Scientist: The target is a Sigma 54 modulation protein / S30EA ribosomal protein from the Microgenomates group, possibly one domain of it. Target sequence: MGIMELVMRIGFLWSGLDNKKERREGVVRKRLMSLGRLLSNFSKESQRARVGIYKRERWGYRVKFEMELPGKKIFAEGKGKDLIKTVVEVREKVKRQIKGHVERLRGN
The binder is a nanobody, numbered sequentially along the chain. Starting sequence: QVQLQESGGGLVQAGGSLRLSCTTSGLTEDLNQYSWFRQAPGEEREFVGAIRWFGGSTDYADSVKGRFTISRDNAKNTFYLQMNSLKTEDTAVYYCAASEKYDSYRAEEYDYWGQGTQVTVSS

This is the structural model for those sequences.
Amino acid sequence: MGIMELVMRIGFLWSGLDNKKERREGVVRKRLMSLGRLLSNFSKESQRARVGIYKRERWGYRVKFEMELPGKKIFAEGKGKDLIKTVVEVREKVKRQIKGHVERLRGN
Amino acid sequence: QVQLQESGGGLVQAGGSLRLSCTTSGLTEDLNQYSWFRQAPGEEREFVGAIRWFGGSTDYADSVKGRFTISRDNAKNTFYLQMNSLKTEDTAVYYCAASEKYDSYRAEEYDYWGQGTQVTVSS
């Protein structure tokens, strides 16, 4: 209804991707923003993530995600040949950690 | 193929300060968490603190919180342990270590180790 301001803030670090078009930052950000729905129990100050995206010839892409929530530091990474698929894989790892933490805080 | 080297150990009076360095080399791209451990004679290795290389977040053992600080210098492939308000019980051999895993607080979870540097705190 009026919960349109659950906006996760993402700081990006790019390595090996000097050409900004190749970064596809808007698409990457969109894929990660779905995590915001899981963060409704946390303040906006807690909804900050750091995302590192590294392109290397040998293994393609590595994506690192870090976020600090009250009571839990979230870290995840993944590697893959496709940037967007790798971002999604990391997002799913983060999603599981957030869900587990929220359940723990509720006494489950 | 990953190498860690501590430096900066020595003798210091209680209440004093000392800064240790750990320089890393080799194929460090897969390493995510760096840590300091210490070992006093007759004791097991004890976790002192850790830093995550990507985001720089840190954790510390309760015995050193507020007195010790870990930092890093990406350009030098070096991380540091700043030890303030030193106590005689801080006397130990200090080791740096690195792991590919996150949330590693036990010595068994670290893949690579330095050789250690002695810190002696006199009263």
């Amino acid at each position: 209804m009026g919960i349109m301001e659950l906006v996760m803030r993402i700081g990006f670090l790019w390595s090996g991707l000097d050409n900004k078009k190749e970064r596809r930052e808007g698409v990457v950000r969109k894929r990660l923003m779905s995590l915001g729905r899981l963060l409704s129990n946390f303040s906006k100050e807690s909804q900050r993530a750091r995302v590192g995206i590294y392109k290397r010839e040998r293994w393609g892409y590595r994506v690192k995600f870090e976020m600090e929530l009250p009571g839990k530091k979230i870290f995840a990474e993944g590697k893959g040949k496709d940037l967007i698929k790798t971002v999604v894989e990391v997002r799913e790892k983060v999603k599981r950690q957030i869900k587990g933490h929220v359940e723990r805080l509720r006494g489950n | 193929q990953v190498q860690l080297q501590e430096s900066g150990g020595g003798l210091v009076q209680a209440g004093g300060s000392l800064r240790l360095s750990c320089t890393t080399s080799g194929l460090t791209e897969d390493l995510n968490q760096y840590s300091w451990f210490r070992q006093a004679p007759g004791e097991e290795r004890e976790f002192v603190g850790a830093i995550r290389w990507f985001g720089g977040s840190t954790d510390y053992a309760d015995s050193v919180k507020g007195r010790f600080t870990i930092s890093r210098d990406n350009a030098k492939n070096t991380f540091y342990l700043q030890m303030n308000s030193l106590k005689t019980e801080d006397t130990a051999v200090y080791y740096c270590a690195a792991s590919e895993k996150y949330d590693s607080y036990r010595a068994e979870e670290y893949d690579y180790w330095g050789q250690g540097t002695q810190v002696t705190v006199s009263s």
What does the site look like?

Colleague: It is a strand surface with mixed chemistry. The target offers basic side chains (Arg50, Arg56, Arg62, Lys64, Lys73), acidic ones (Glu66, Glu68, Glu77) and greasy or aromatic ones (Leu13, Val51, Tyr54, Trp59, Phe75). All three CDRs of the binder face it. The structures and the binding outcomes we discuss all come from a prediction model, not from experiment.

Scientist: Take N32R with S57N first, in CDR1 and CDR2. What happens?

Colleague: Predicted affinity decreases, so the start stays the running best. There, the binder's Asn32 hydrogen-bonds to the target's Lys64 and Glu77, and Ser57 hydrogen-bonds to Glu66. Neither replacement is placed reliably. Arg32 probably sits poorly beside Lys64, since both are positive, but the pair can't be separated.

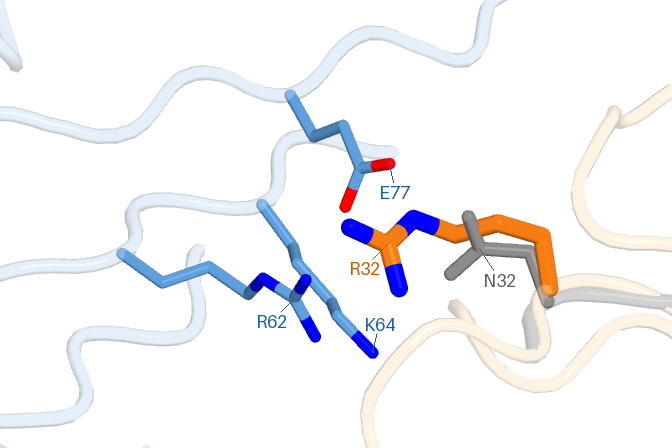
N32R laid onto the earlier design's pose, with the old side chain gray, the new one orange and the target's Arg62, Lys64 and Glu77 blue. Here and below, any dashes link polar atoms that lie close in one sampled model; the discussion ignores those that don't recur across predictions.

Scientist: And D59Q, at the end of CDR2?

Colleague: This mutant also has lower predicted affinity, and the running best is unchanged. Asp59 forms a salt bridge with the target's Lys73. Glutamine is neutral and can't replace that charge pairing, which likely explains the loss, although its own position is uncertain.

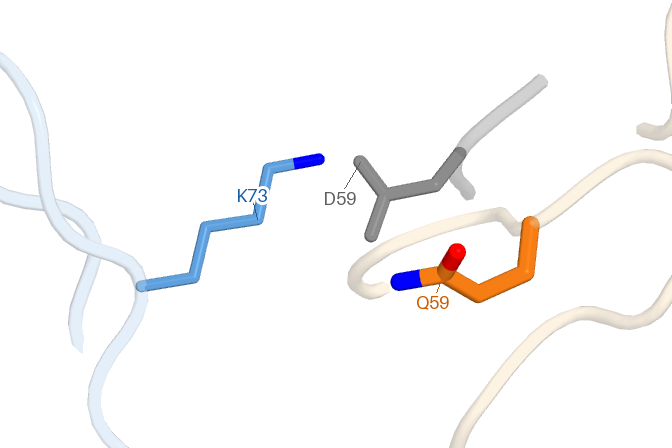
D59Q beside the target's Lys73.

Scientist: D103N removes a negative charge from CDR3. Does that matter?

Colleague: Hardly: predicted affinity stays about the same, and the substitution is not carried forward. Asp103 rests against the target's Phe75, and Asn103 does too. The two side chains are similar in size, so the contact probably doesn't depend on the charge.

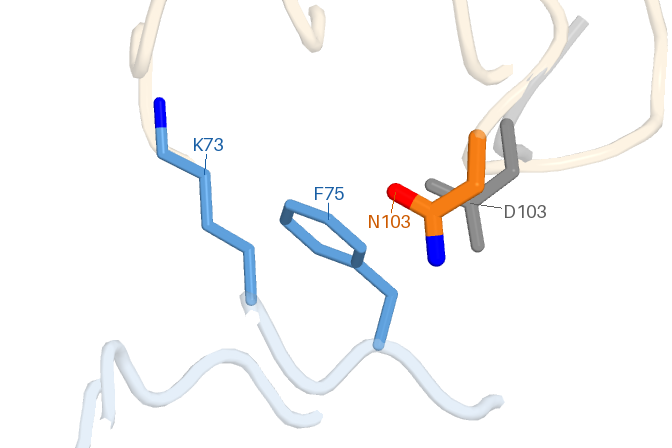
D103N near the target's Lys73 and Phe75.

Scientist: What about D30E in CDR1 together with F54P in CDR2?

Colleague: Predicted affinity drops, and the running best stands. Asp30 has a salt bridge with the target's Arg62, while Phe54 lies against Leu13, Arg50, Val51 and Gly52. Neither new side chain is confidently positioned. D30E keeps the charge, whereas F54P removes an aromatic ring, so the proline is the likelier culprit, though nothing here isolates it.

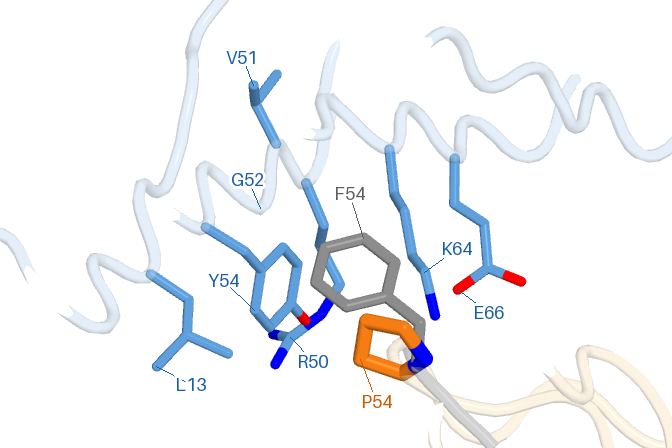
F54P laid onto the earlier design's pose, near the target's Leu13, Arg50, Val51, Gly52, Tyr54, Lys64 and Glu66.

Scientist: Now two CDR3 neighbors, Y102F and D103P.

Colleague: The double mutant is predicted to bind less well, so it is dropped. Tyr102 and Asp103 both lean on the target's Phe75 in the running best, and the model is unsure where their replacements go. Phe102 lacks tyrosine's hydroxyl and Pro103 is more rigid than aspartate; either could contribute.

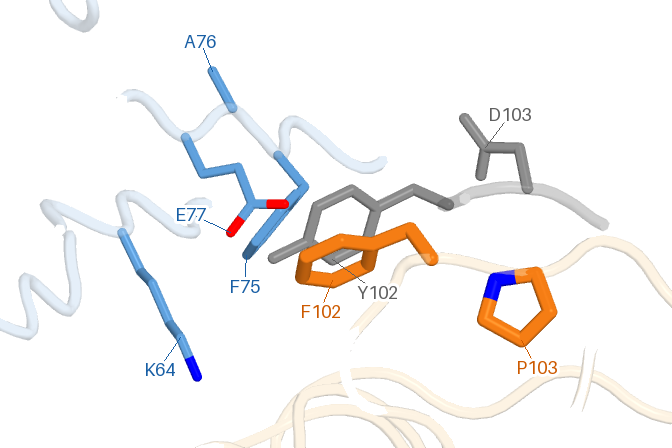
Y102F and D103P near the target's Lys64, Phe75, Ala76 and Glu77.

Scientist: L31E with G55N?

Colleague: Predicted affinity decreases again, with no change to the running best. Leu31 only grazes the target's Lys64, and Gly55 gives a backbone hydrogen bond to Glu66. A glutamate near Lys64 looks reasonable on charge alone, so the contacts don't explain the result, and both new side chains are poorly defined.

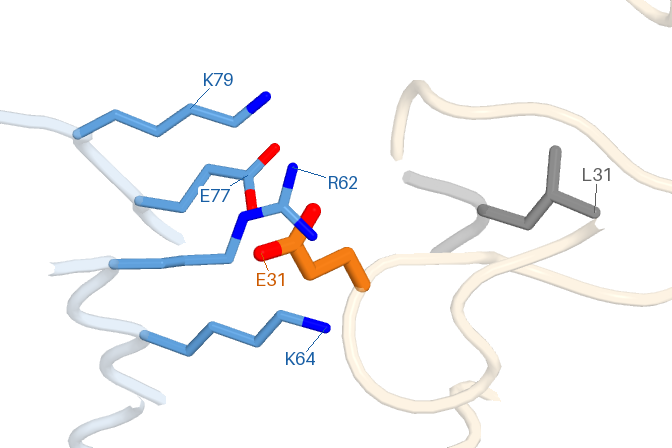
L31E laid onto the earlier design's pose, near the target's Arg62, Lys64, Glu77 and Lys79.

Scientist: Back to position 59, with D59K this time.

Colleague: That lowers predicted affinity as well, and Asp59 stays. The salt bridge to the target's Lys73 is at stake once more. Lysine would set a positive charge against another positive charge, a plausible reason for the loss, even though the modelled placement is uncertain.

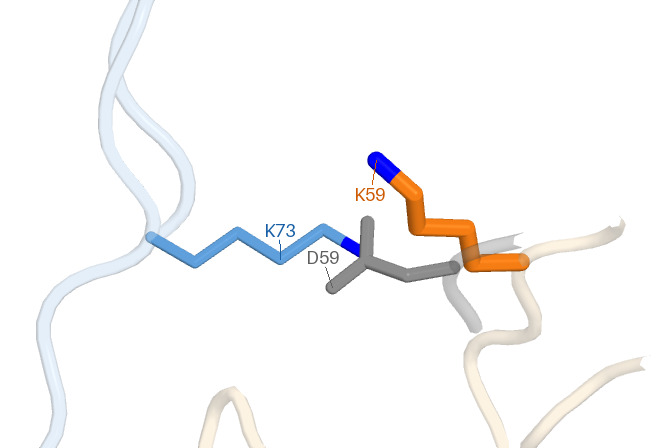
D59K beside the target's Lys73.

Scientist: Y105T, in CDR3?

Colleague: Predicted affinity increases, and this mutant becomes the running best. Yet neither Tyr105 nor Thr105 makes a lasting contact with the target. The changes are at other binder residues: Glu29 now reaches Tyr54, Trp53 meets Val51, and Asp103 touches Lys73. How position 105 would cause them isn't clear from the contacts.

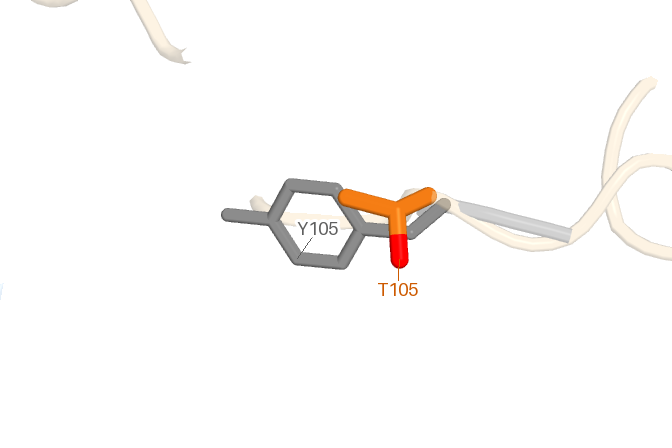
Y105T, with the old binder laid onto the new pose and no target residue close enough to be drawn.

Scientist: On that background, W53Y and Y102L?

Colleague: Predicted affinity falls sharply; the Y105T design remains the running best. Its Trp53 covers the target's Arg50, Val51, Gly52, Tyr54, Lys64 and Glu66, and hydrogen-bonds to Tyr54. Tyr102 hydrogen-bonds to Glu66 and lies against Phe75. The replacements have no dependable position. Tyr53 offers a smaller surface and Leu102 can't hydrogen-bond through its side chain, so both may hurt.

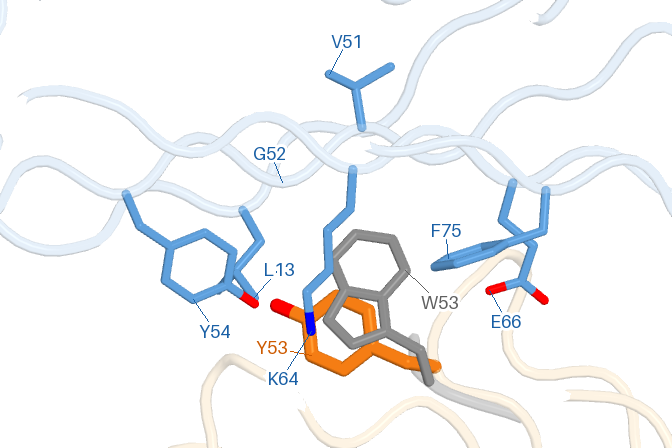
W53Y laid onto the earlier design's pose, near the target's Leu13, Val51, Gly52, Tyr54, Lys64, Glu66 and Phe75.

Scientist: Does G56P with Y102N do any better?

Colleague: No, predicted affinity is again far lower, and the pair is discarded. Gly56 makes only slight contact with the target's Arg50, Glu66 and Glu68. Tyr102 has more to lose: its hydrogen bond to Glu66 and its contact with Phe75. Asparagine is polar but has no ring to set against that phenylalanine. The proline's share is unknown.

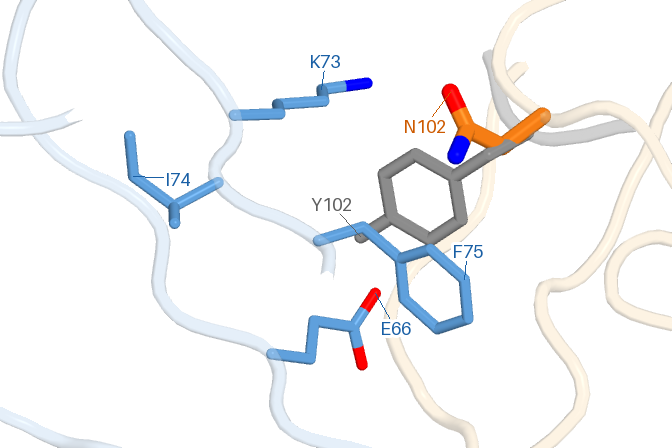
Y102N near the target's Glu66, Lys73, Ile74 and Phe75.

Scientist: G55L alone, then, at the CDR2 tip.

Colleague: Predicted affinity decreases, and Gly55 is retained. In this running best the glycine has no stable contact with the target, so none is visibly given up. Leu55 isn't confidently placed either, and the contacts leave the result unexplained.

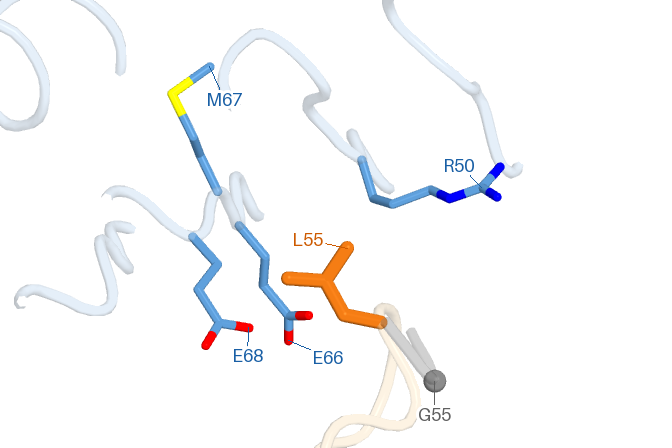
G55L near the target's Arg50, Glu66, Met67 and Glu68.

Scientist: F54W, combined with Y110F?

Colleague: This one raises predicted affinity and is the new running best. Phe54 sits against the target's Phe12, Leu13 and Arg50, and Trp54 keeps all of those contacts, though the backbone hydrogen bond to Glu66 is no longer seen. Residue 110 has no stable target contact before or after. Tryptophan's larger aromatic surface may help, but the two substitutions aren't tested apart.

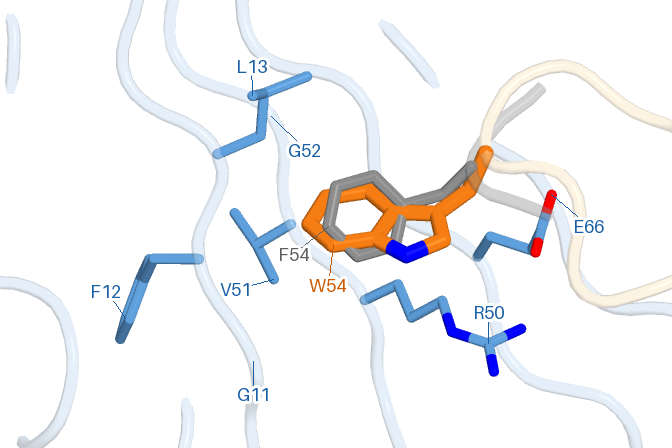
F54W near the target's Gly11, Phe12, Leu13, Arg50, Val51, Gly52 and Glu66.

Scientist: W53V and Y102S?

Colleague: A steep loss in predicted affinity, so the running best holds. Trp53 spans the target's Val51, Gly52, Lys64, Glu66 and Phe75 and hydrogen-bonds to Tyr54; Tyr102 hydrogen-bonds to Glu66 and touches Lys73 and Phe75. Valine and serine are both much smaller and lack rings, which probably uncovers this area. Neither is reliably placed, and the damage can't be divided between them.

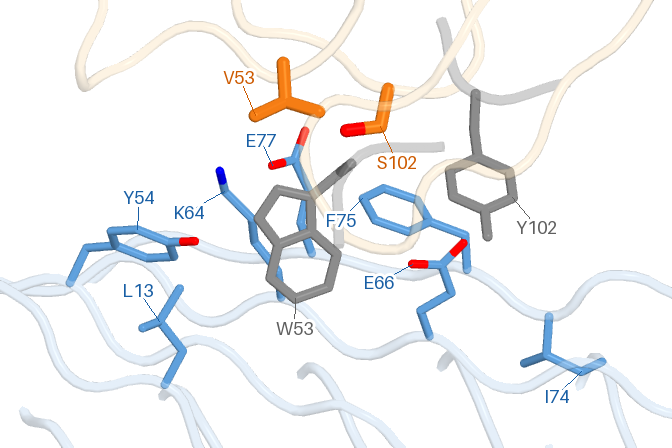
W53V and Y102S near the target's Leu13, Tyr54, Lys64, Glu66, Ile74, Phe75 and Glu77.

Scientist: E29M, in CDR1?

Colleague: Predicted affinity decreases, and Glu29 remains. It has a salt bridge with the target's Arg56 and backbone hydrogen bonds to Arg62 and Lys64. Met29 rests against Tyr54 and Arg56 but keeps only the backbone bond to Lys64. Losing the negative charge in this basic patch is the likely cost.

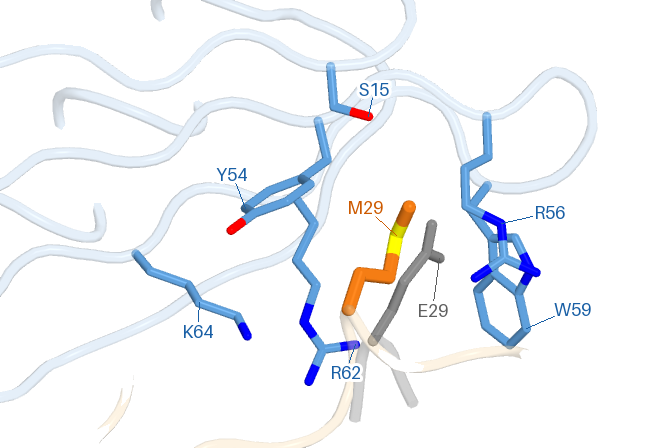
E29M near the target's Ser15, Tyr54, Arg56, Trp59, Arg62 and Lys64.

Scientist: D30S with W54F?

Colleague: Predicted affinity is roughly unchanged, and the running best is kept. Ser30 merely brushes the target's Arg62 where Asp30 has a salt bridge, and Phe54 still covers Leu13 and Arg50 but not Phe12. Meanwhile the binder's Glu29 gains contact with Trp59 and gives up its backbone bond to Arg62, and Arg52 moves away from the like-charged Lys73. These shifts may offset one another.

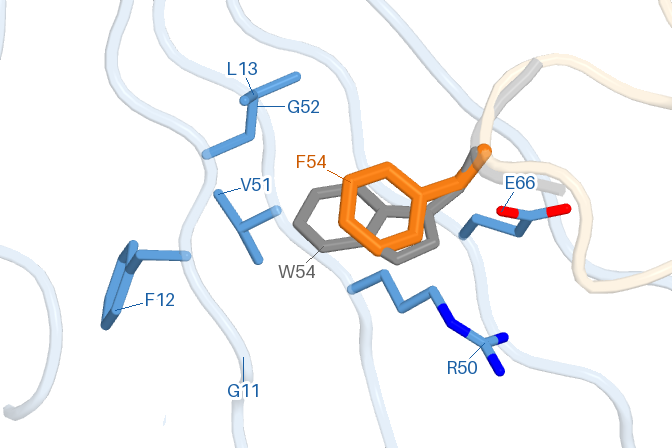
W54F near the target's Gly11, Phe12, Leu13, Arg50, Val51, Gly52 and Glu66.

Scientist: E29D together with D30R?

Colleague: Predicted affinity increases, giving a new running best. Asp29 touches the target's Tyr54 and Trp59, shifts the salt bridge from Arg56 to Arg62, and keeps the backbone bond to Lys64. Arg30 ends up near Arg62, a like-charge pairing that looks unfavorable. Gly55 regains its backbone bond to Glu66, while Asp59 loses its salt bridge with Lys73. Retaining an acid at 29 fits the E29M result, but the contacts don't show which substitution brings the gain.

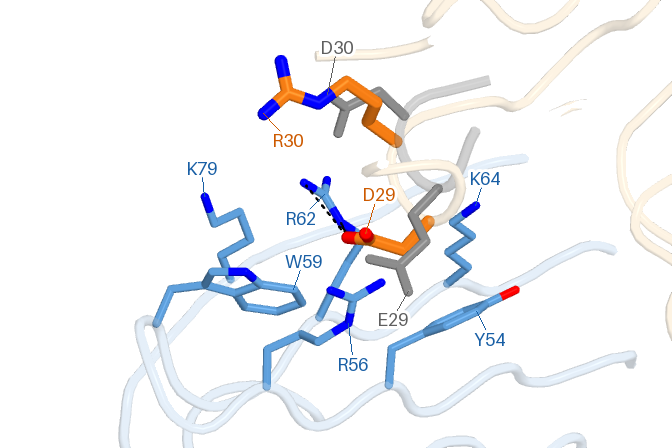
E29D and D30R near the target's Tyr54, Arg56, Trp59, Arg62, Lys64 and Lys79.

Scientist: R52A and W53L?

Colleague: Predicted affinity plunges, and the mutant is rejected. Arg52 has only marginal contact with the target's Glu66, whereas Trp53 covers Val51, Gly52, Tyr54, Lys64 and Glu66 and hydrogen-bonds to Tyr54. Leucine is greasy but smaller, and has no ring or hydrogen-bonding group. That makes W53L the likelier cause, though not a proven one.

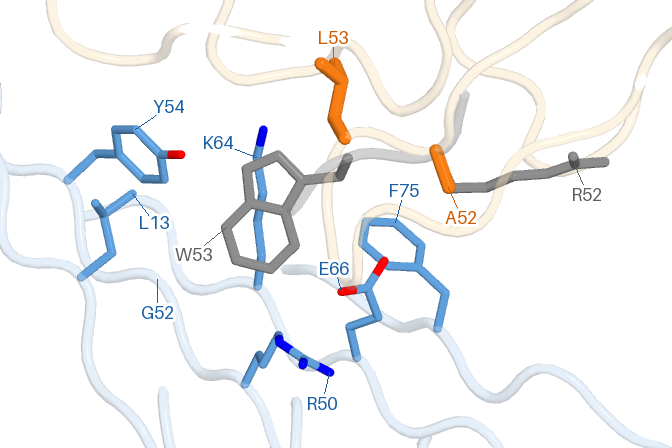
R52A and W53L laid onto the earlier design's pose, near the target's Leu13, Arg50, Gly52, Tyr54, Lys64, Glu66 and Phe75.

Scientist: G55L comes back here, paired with E109D.

Colleague: Now predicted affinity increases, and the pair joins the running best. Leu55 lies against the target's Arg50, Glu66 and Met67 while keeping the backbone bond to Glu66. Residue 109 has no stable target contact either way. Asp59 recovers its salt bridge with Lys73, but Asp29 loses its contacts with Trp59 and Arg62. Leucine's added greasy surface may help, yet G55L alone does worse on the earlier background. The changed surroundings or E109D could account for the difference.

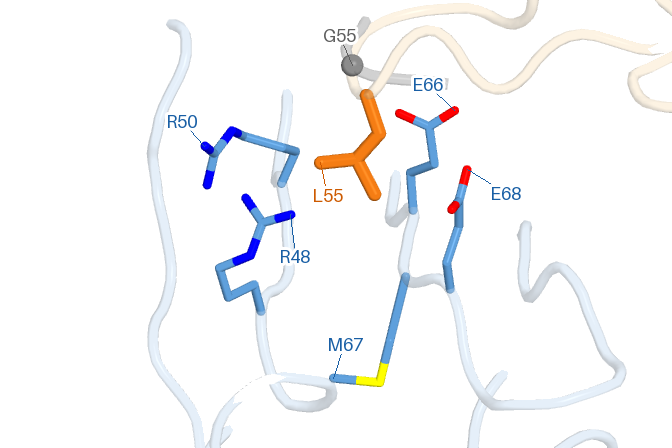
G55L near the target's Arg48, Arg50, Glu66, Met67 and Glu68.

Scientist: S57G with Y102E?

Colleague: Predicted affinity decreases severely, so the running best is untouched. Its Ser57 hydrogen-bonds to the target's Glu68 and touches Lys73; glycine has no side chain to do either. Tyr102 hydrogen-bonds to Glu66 and lies against Lys73 and Phe75. Glu102 would bring a negative charge towards Glu66 and lose the ring, a likely problem, though the two effects are not separated.

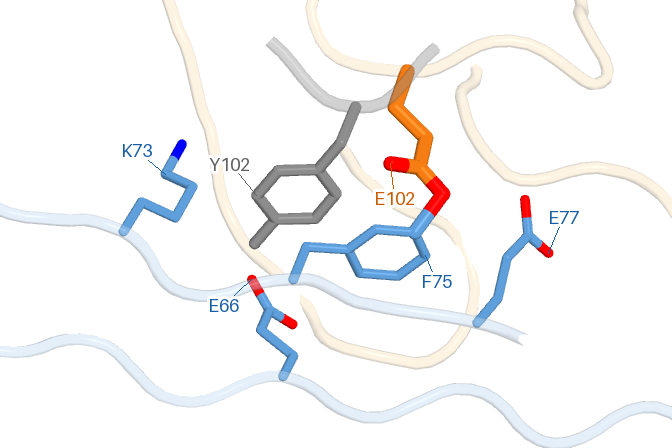
Y102E near the target's Glu66, Lys73, Phe75 and Glu77.

Scientist: Which design is best overall, then?

Colleague: The one carrying G55L and E109D on top of Y105T, F54W, Y110F, E29D and D30R. Its predicted affinity is far higher than the start's, and its interface is modelled with moderate confidence. Final sequence: QVQLQESGGGLVQAGGSLRLSCTTSGLTDRLNQYSWFRQAPGEEREFVGAIRWWLGSTDYADSVKGRFTISRDNAKNTFYLQMNSLKTEDTAVYYCAASEKYDSTRAEDFDYWGQGTQVTVSS

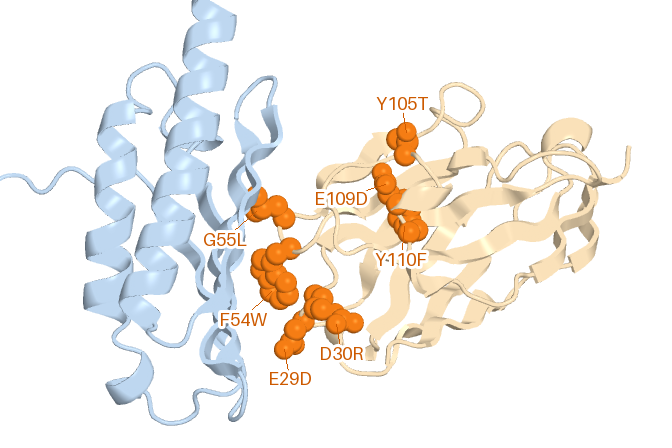
The whole final complex, with the target pale blue, the binder pale orange and the side chains that differ from the start shown as orange spheres.

Scientist: So what does this target want from a binder?

Colleague: The predictions favor a large aromatic anchor in CDR2 and a tyrosine in CDR3. Trp53 covers the strand surface around the target's Tyr54 and Glu66; every mutant replacing it, with Tyr, Val or Leu, does far worse, though always alongside another substitution. Tyr102 pairs a ring against Phe75 with a hydrogen bond to Glu66. Phe, Leu, Asn, Ser and Glu all accompany losses there, again never alone.

Charge is the clearest lesson at Asp59: both Gln and Lys, each tested singly, lower predicted affinity, so an acid facing Lys73 is favored. Position 29 also favors an acid near Arg56 and Arg62, since Met alone does worse and Asp appears in an improved design. Position 30 looks more tolerant, as Ser and Arg both occur in mutants that hold level or improve.

At 54, an aromatic side chain suits Leu13 and Arg50; Trp and Phe both serve, while Pro is suspect. Leu55 is favored only in the later background. Asn32 and Ser57 are best left as small polar residues, with the caveat that their replacements are tested only in pairs. What to avoid, then, is shrinking the aromatic anchors, putting a positive charge opposite Lys73, or neutralizing the acid at 29. The gain from Y105T is a reminder that some predicted improvements have no visible contact to explain them.